# Minibinder variants against an Actinomycetes polyketide cyclase / dehydrase

The target is a polyketide cyclase / dehydrase and lipid transport protein from Actinomycetes, or possibly one domain of it.

Target sequence: MATVSVRQEFAQSPSALWAVVGDPAAAASWIPSVGSATMEGDVRHGVFTDGNPVRERIVAHDDENRTYTYEYVDGPLPLAECVSTIRVDAAGSGSVVSWDAEFTASGDDPAALEKDLEIGIGDIYRAALDEAGRLAQS

Starting minibinder sequence: GEEILKEAEELYEEIKEKQEALREKYKGSDLSKKEIWEKMAAPWVRILFMYIKALTKVVLLGIESEKVKEVLEKIKEEMQKFKKEYLQ

In silico complex, binder last:
């Protein structure tokens, strides 16, 4: 089991950040690599900007506590399991967004693959949070 | 603009080279295509994230060049074709 943990602080309020990151159906509005996202029940049908589909199941969504958890169903990444959580908390006069993933790679050499996945997923998360901060302008 | 186009074109050539090197590594193997794909997964994921990083950079820089978009589409098609060779 491997993990990615990304934390980023913002001058904006928790509510301002949650308005950007807190709707699973709006992933395409702030995650640069995601071109579209639609919901069918609790499953998010995303399409990366390159046309590759990804399906993710929304497991829990708590607007009051500003957190949601989702799991990887299938897509282009070699993941056997991946459960991810986004959370927005107050931090001083601003906020902090935490984006955590716990995952297992599929394939013959999971340890080597998990290292590359940690790096790549972390890069996606950080780039998306930079964009979220840009969008959350209040 | 022109620097981003040059970078996209260089990425396209680099991805083609890396995918061809993977093809050559397993050329003549007794393994099934599915088994070969499983062994290529880690190096291919590195290629995938190179591409995702470029997509992200284009979005964050606000690049709207049709030429850049065309090169990124060629990269997508090349990667899809490569993956399809082993997963069909």
């Amino acid at each position: 089991m491997a993990t990615v943990s990304v934390r980023q602080e913002f001058a904006q309020s928790p509510s301002a950040l949650w308005a950007v990151v807190g709707d699973p159906a709006a992933a395409a509005s702030w995650i640069p690599s995601v071109g579209s996202a639609t919901m069918e029940g609790d499953v998010r049908h995303g399409v990366f900007t390159d046309g590759n589909p990804v399906r993710e199941r929304i497991v829990a969504h708590d607007d009051e506590n500003r957190t949601y958890t989702y799991e990887y169903v299938d897509g282009p990444l070699p993941l056997a399991e991946c459960v991810s959580t986004i959370r927005v908390d107050a931090a001083g006069s601003g906020s902090v967004v935490s984006w955590d993933a716990e995952f297992t790679a599929s394939g013959d050499d999971p340890a080597a693959l998990e290292k590359d996945l940690e790096i790549g997923i972390g890069d996606i998360y950080r780039a998306a949070l930079d964009e979220a901060g840009r969008l959350a302008q209040s | 603009g022109e620097e981003i186009l040059k970078e996209a074109e260089e990425l396209y050539e680099e991805i083609k080279e890396k995918q061809e090197a993977l093809r050559e590594k397993y050329k003549g193997s007794d393994l099934s295509k599915k088994e070969i794909w499983e062994k290529m997964a880690a190096p291919w994921v590195r290629i995938l994230f190179m591409y995702i990083k470029a997509l992200t950079k284009v979005v964050l820089l606000g690049i709207e060049s049709e030429k850049v978009k065309e090169v990124l589409e060629k990269i997508k098609e090349e990667m899809q074709k490569f993956k399809k060779e082993y997963l069909q």

All structures and binding outcomes here are computed predictions, not experimental measurements.

Round 1. L55Y, in binder helix 2, seems to enhance predicted affinity greatly over the starting design. The start has no reliable placement on the target, so there are no leucine contacts to compare. In the variant, the tyrosine rests against T49 in a target loop. Its longer reach may help the helix settle there, though this contact hardly accounts for the whole gain. The L55Y variant becomes the reference, the best design so far, on which the next replacement is made.

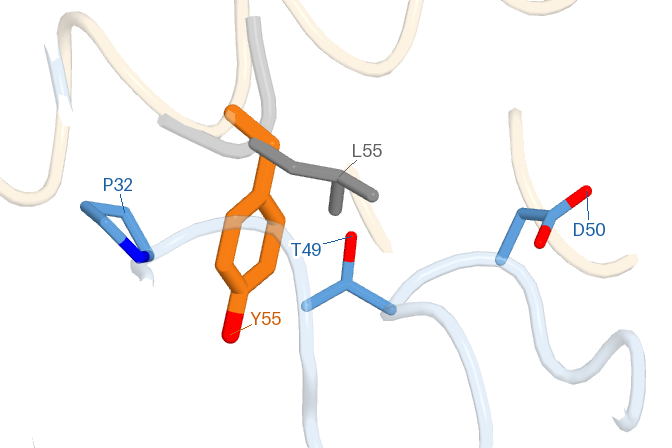
L55Y beside target P32, T49 and D50, with the old side chain in gray, the new one in orange and target residues in blue. These views use one predicted model apiece and draw its polar contacts as dashes; some don't hold up in repeat predictions, and the text doesn't count them.

Round 2. L48K, in binder helix 2, is predicted to be far worse than the reference. The leucine lies against target loop residues D50 and P76, whereas with lysine the binder no longer has a dependable modelled position. Lysine could in principle pair with the aspartate, but the result suggests that this spot needs nonpolar surface more than a complementary charge. The reference keeps leucine.

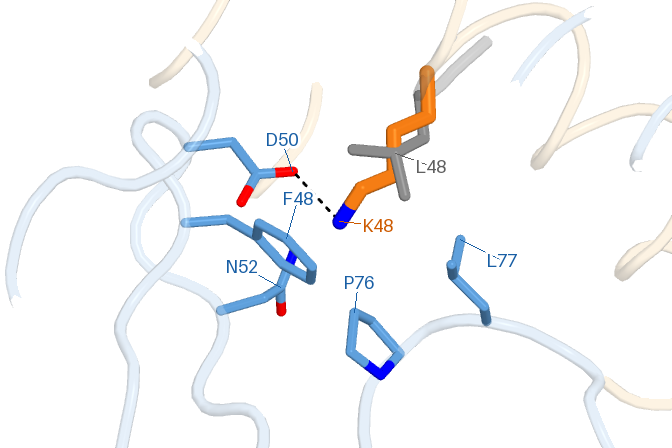
L48K on the binder, with target F48, D50, N52, P76 and L77.

Round 3. With Y51F, in binder helix 2, the predicted interface is likely worse than that of the reference. Tyrosine touches target T49 and D50, while phenylalanine keeps only the contact with D50. The side chains differ by just a hydroxyl, so that group probably helps the ring fit against this polar stretch of loop. Tyrosine stays.

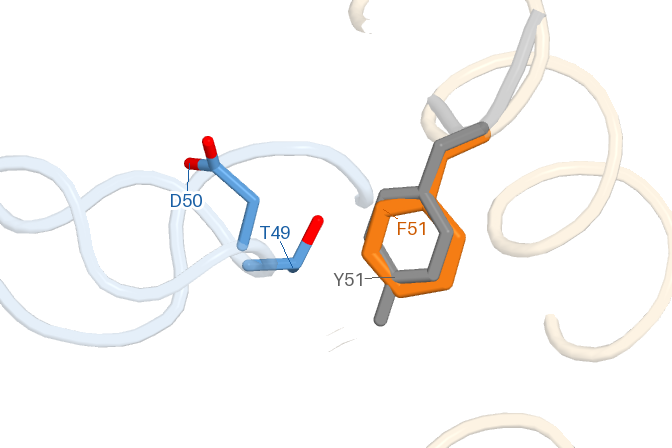
Y51F next to target T49 and D50.

Round 4. Variant L48F has higher predicted affinity for the target than the reference. The new ring keeps the leucine's contacts with target D50 and P76 and also reaches L77 and the target's own F48, a strand residue. Elsewhere, binder W44 comes against target P76, and binder L60 against target P32. A larger, flat hydrophobic group appears to fill the space between the target loops more fully. The reference is now L48F/L55Y.

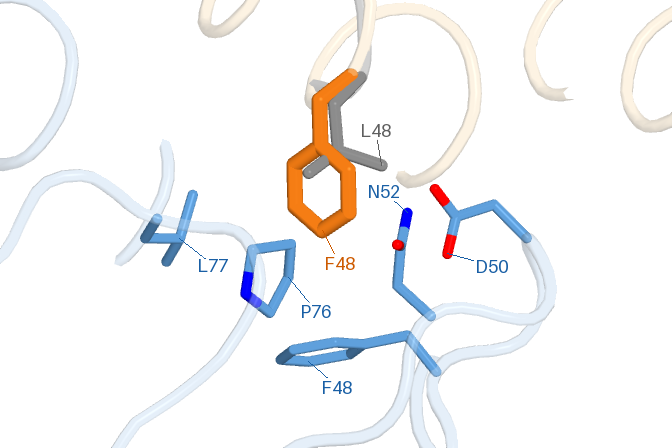
L48F on the binder, among target F48, D50, N52, P76 and L77.

Round 5. F48R on the binder seems to diminish predicted affinity sharply relative to the reference. Arginine forms a salt bridge with target D50 and still touches P76, but it gives up target F48 and L77. Binder W44 also leaves target P76, and binder Q80 loses its hydrogen bond to the backbone of target D50. The charge pair is apparently a poor trade for hydrophobic packing, in line with the lysine result. Phenylalanine is retained.

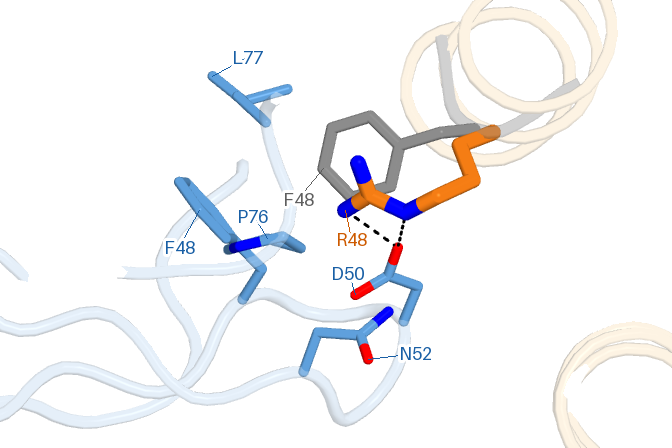
F48R on the binder, with target F48, D50, P76 and L77.

Round 6. Set against the reference, binder replacement F48Y comes out far worse in the prediction. Tyrosine still meets target D50, P76 and L77 and adds a hydrogen bond to D50, but contact with target F48 disappears. Binder Y51 meanwhile gains contact with target T49 and a hydrogen bond to its backbone. A plausible reading is that accommodating the hydroxyl draws the ring away from its aromatic partner, at a cost the new bonds do not repay. The reference is unchanged.

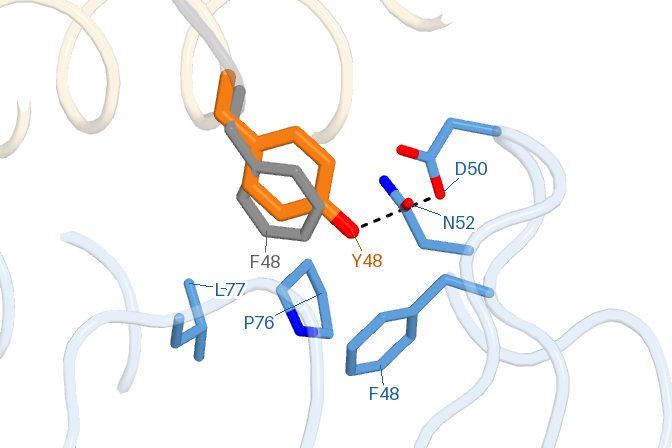
F48Y on the binder, near target F48, D50, P76 and L77.

Round 7. The modelled interface for F49I, in binder helix 2, is likely far worse than that of the reference. Phenylalanine spans target loop residue L77 and target helix residues L117, G120 and I124, whereas isoleucine touches only G120. Binder L60 also loses target P32. Glycine leaves a hollow on a helix surface that a ring can cover, and the shorter, branched isoleucine seems unable to reach the hydrophobic side chains around it. Binder F49 stays.

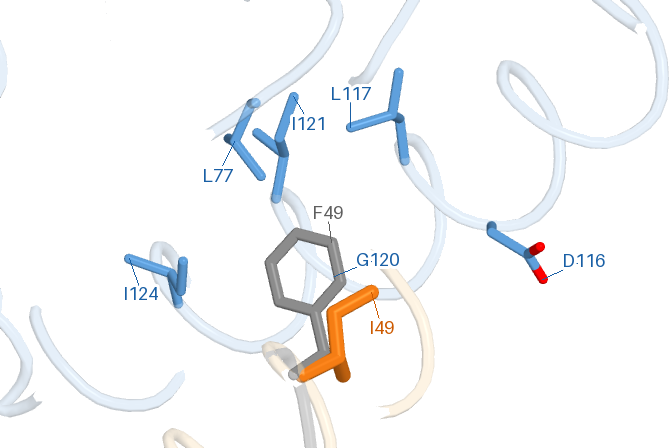
F49I with target L77, L117, G120 and I124.

Round 8. Variant K76N, altered in binder helix 3, has lower predicted affinity than the reference. Lysine lies against target D50, and asparagine keeps that contact while adding a hydrogen bond to the same residue's backbone. The contacts alone do not explain the decline. Removing a positive charge near the aspartate may matter, although the lysine makes no modelled salt bridge. The replacement is dropped.

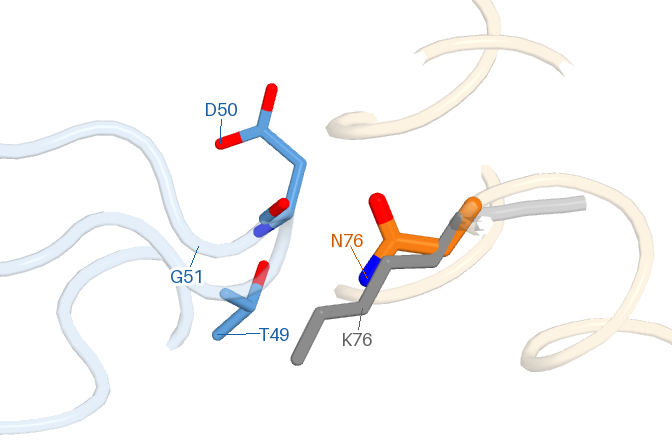
K76N beside target T49, D50 and G51.

Round 9. Q80N, in binder helix 3, seems to leave predicted affinity about level with the reference. Glutamine hydrogen-bonds to the backbone of target D50, while asparagine, shorter by a methylene, only grazes that residue. This bond therefore appears to contribute little by itself. With no clear gain from the replacement, the reference keeps glutamine.

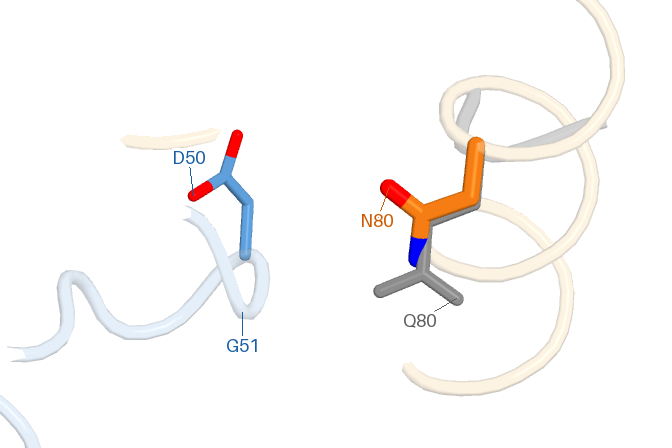
Q80N near target D50 and G51.

Round 10. Y55M is computed to be roughly equivalent to the reference. Methionine leans on target T49 just as tyrosine does, so neither the ring nor the hydroxyl looks essential. Both side chains extend farther than the starting leucine, which fits the idea that reach is what counts at this position. Tyrosine is carried forward.

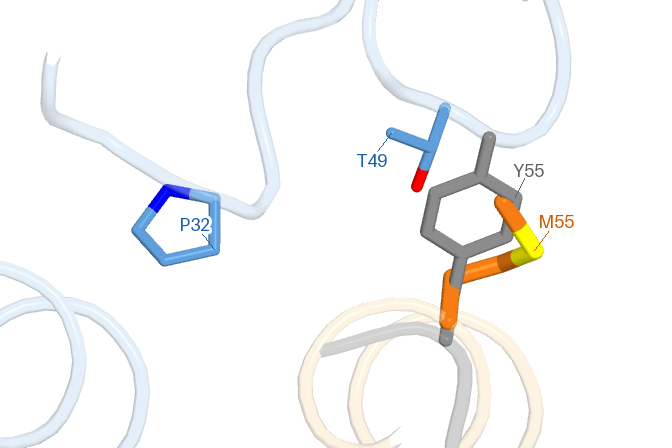
Y55M with target P32 and T49.

Round 11. With K69L, in binder helix 3, the predicted interface is likely on a par with that of the reference. Neither lysine nor leucine makes a lasting contact with the target. Exchanging a charge for a hydrophobic group here presumably leaves the binding surface undisturbed. Lysine remains.

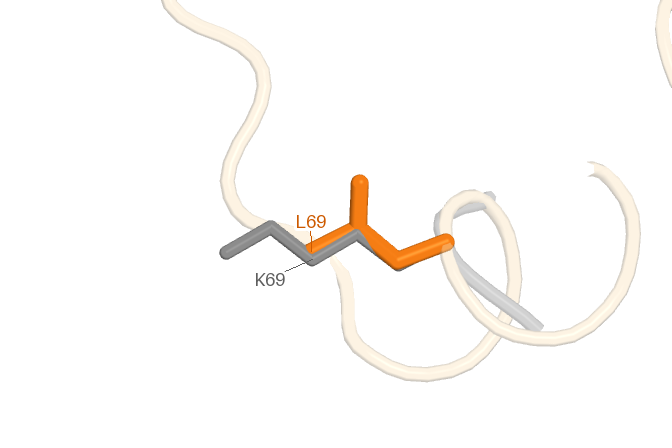
K69L on the binder, with no target residue close enough to be drawn.

Round 12. Binder variant F48V has much lower predicted affinity than the reference. Where phenylalanine fits against target F48, D50, P76 and L77, valine merely brushes D50, and binder W44 loses target P76 as well. Valine is nonpolar but probably too short to fill the space, suggesting that this position needs size as well as hydrophobicity. The reference keeps its phenylalanine.

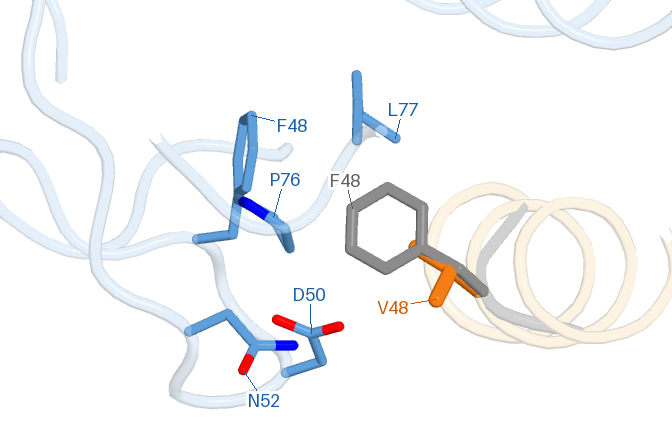
F48V on the binder, with target F48, D50, N52, P76 and L77.

Round 13. K39Y, in binder helix 2, seems to leave the reference's predicted affinity essentially intact. Lysine forms a salt bridge with target D108, and tyrosine makes only glancing contact with it. The pair lies outside the main hydrophobic patch, where water may weaken the attraction enough that little is lost. The replacement is not adopted.

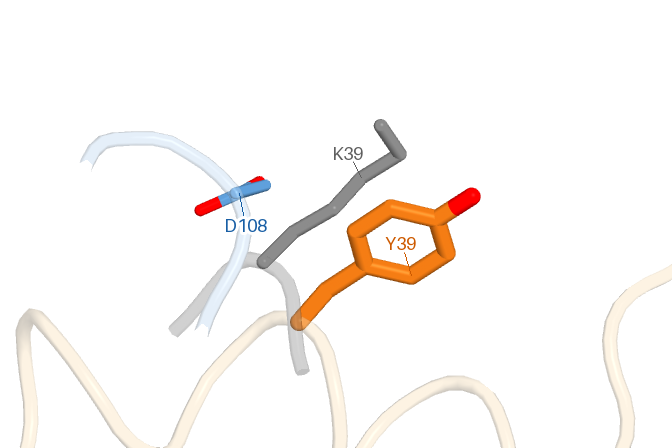
K39Y next to target D108.

Round 14. Compared with the reference, K76H is predicted to be far worse. Like asparagine, histidine stays against target D50 and adds a hydrogen bond to its backbone. Binder Q80 loses its own bond to that backbone, while binder V45 gains contact with target L117. Round 9 suggests that the lost bond cannot alone explain so large a drop. Both replacements for this lysine are shorter and largely uncharged, so its charge or flexible reach may be what matters. Lysine is kept.

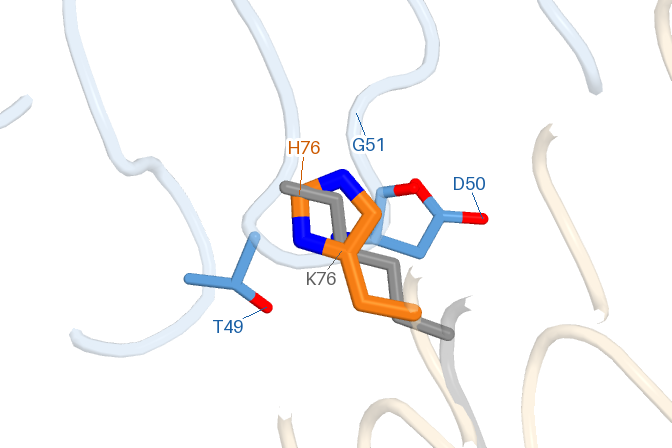
K76H beside target T49, D50 and G51.

Round 15. The modelled interface for Y51R is likely much worse than that of the reference. Tyrosine here touches target D50, and arginine keeps that contact and adds a salt bridge. The rest of the helix changes partners: binder V45 gains target D116 and L117, and binder I52 gains target F48. At the same time, packing is lost between binder W44 and target P76, binder R46 and target D116, and binder F48 and target D50. The new charge pair may pull the helix into a less favorable seat. Tyrosine stays.

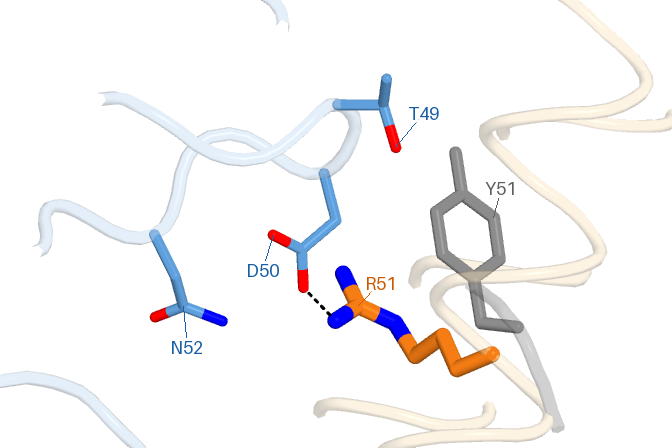
Y51R with target T49, D50 and N52.

Round 16. Variant F49W shows lower computed affinity than the reference. Tryptophan retains target L77, G120 and I124 but exchanges L117 for I121. Binder Y51 also picks up contact with target T49 and a hydrogen bond to its backbone. The bulkier ring preserves more packing than isoleucine and is penalized less, yet it seems to fit the hollow less well than phenylalanine. The reference is unchanged.

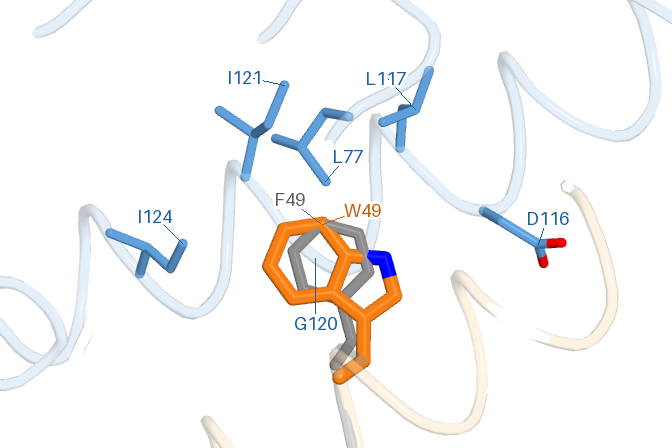
F49W among target L77, L117, G120, I121 and I124.

Round 17. A41Y, in binder helix 2, seems to enhance predicted affinity over the reference. Alanine touches target helix residue L113. Tyrosine instead lies against target loop residues P76 and P78 and hydrogen-bonds to the backbone of P76, while binder L60 loses contact with target P32. Aromatic rings pair well with prolines, so the gain plausibly comes from covering this loop, perhaps helped by the hydrogen bond. The reference becomes A41Y/L48F/L55Y.

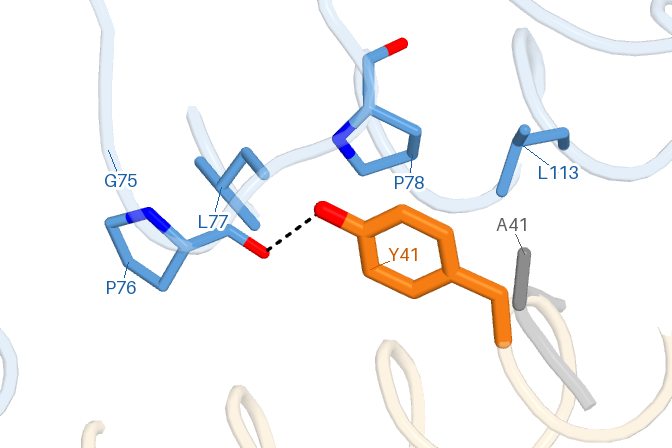
A41Y with target G75, P76, L77, P78 and L113.

Round 18. W44R, in binder helix 2, is predicted to be about equivalent to the reference. Tryptophan rests on target P76, which arginine only skims, and binder Y41 loses its hydrogen bond to that proline's backbone. Neither interaction appears essential in this setting, possibly because the rings of binder Y41 and F48 still cover the proline. Tryptophan is retained.

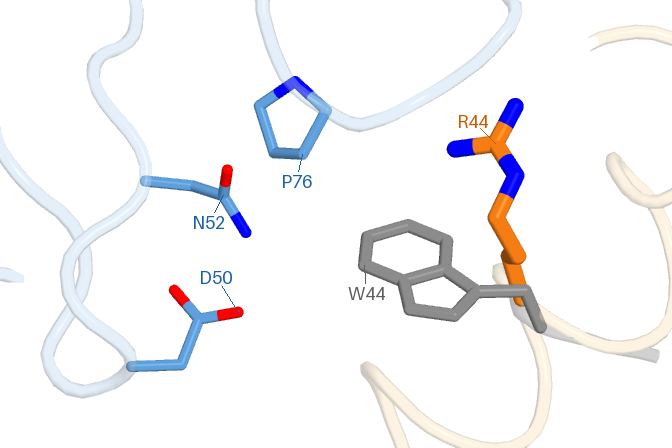
W44R near target D50, N52 and P76.

The best design overall is A41Y/L48F/L55Y. It is predicted to bind far better than the start, and its interface is modelled with confidence.

Final sequence: GEEILKEAEELYEEIKEKQEALREKYKGSDLSKKEIWEKMYAPWVRIFFMYIKAYTKVVLLGIESEKVKEVLEKIKEEMQKFKKEYLQ

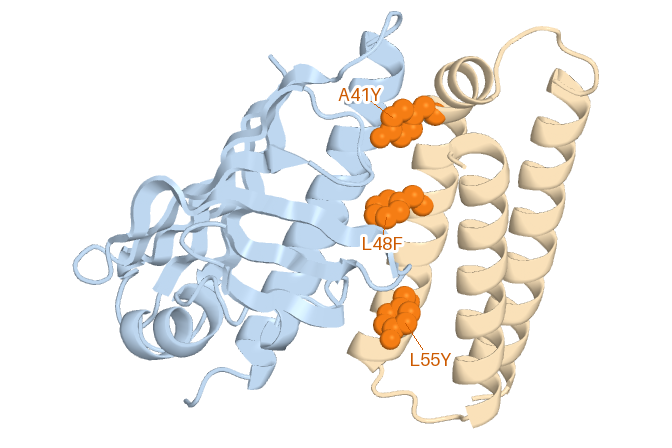
The whole final complex, with the target in pale blue, the binder in pale orange and the side chains of A41Y/L48F/L55Y as orange spheres.

The predictions favor a binder helix that presents aromatic side chains to the target's loops and neighboring helix. Binder positions 48 and 49 appear to carry the center of the interface, and phenylalanine is the best residue tried at each. Position 48 needs a large nonpolar group that reaches target F48 and L77 as well as D50 and P76. Position 49 needs a ring sized to lie over target G120, between L77 and L117.

Around that center, the predictions favor tyrosine at binder position 41 against target P76 and P78, tyrosine at 51 and lysine at 76 beside target D50, and tyrosine or methionine at 55 against target T49. Binder positions 39, 44, 69 and 80 each tolerate the one replacement tried. The final model also has binder R46 in a salt bridge with target D116, binder I52 against target S33 and I124, and binder K83 hydrogen-bonded to target N52, but no round isolates their contributions.

The predictions disfavor a charge, a hydroxyl or a small side chain at binder position 48, isoleucine or tryptophan at 49, phenylalanine or arginine at 51, and shorter polar residues at 76. Target D50 looks like an inviting polar partner, yet every replacement seen to add a salt bridge or hydrogen bond to it is predicted to weaken binding. Well-fitted aromatic packing is the more dependable route to predicted affinity on this surface.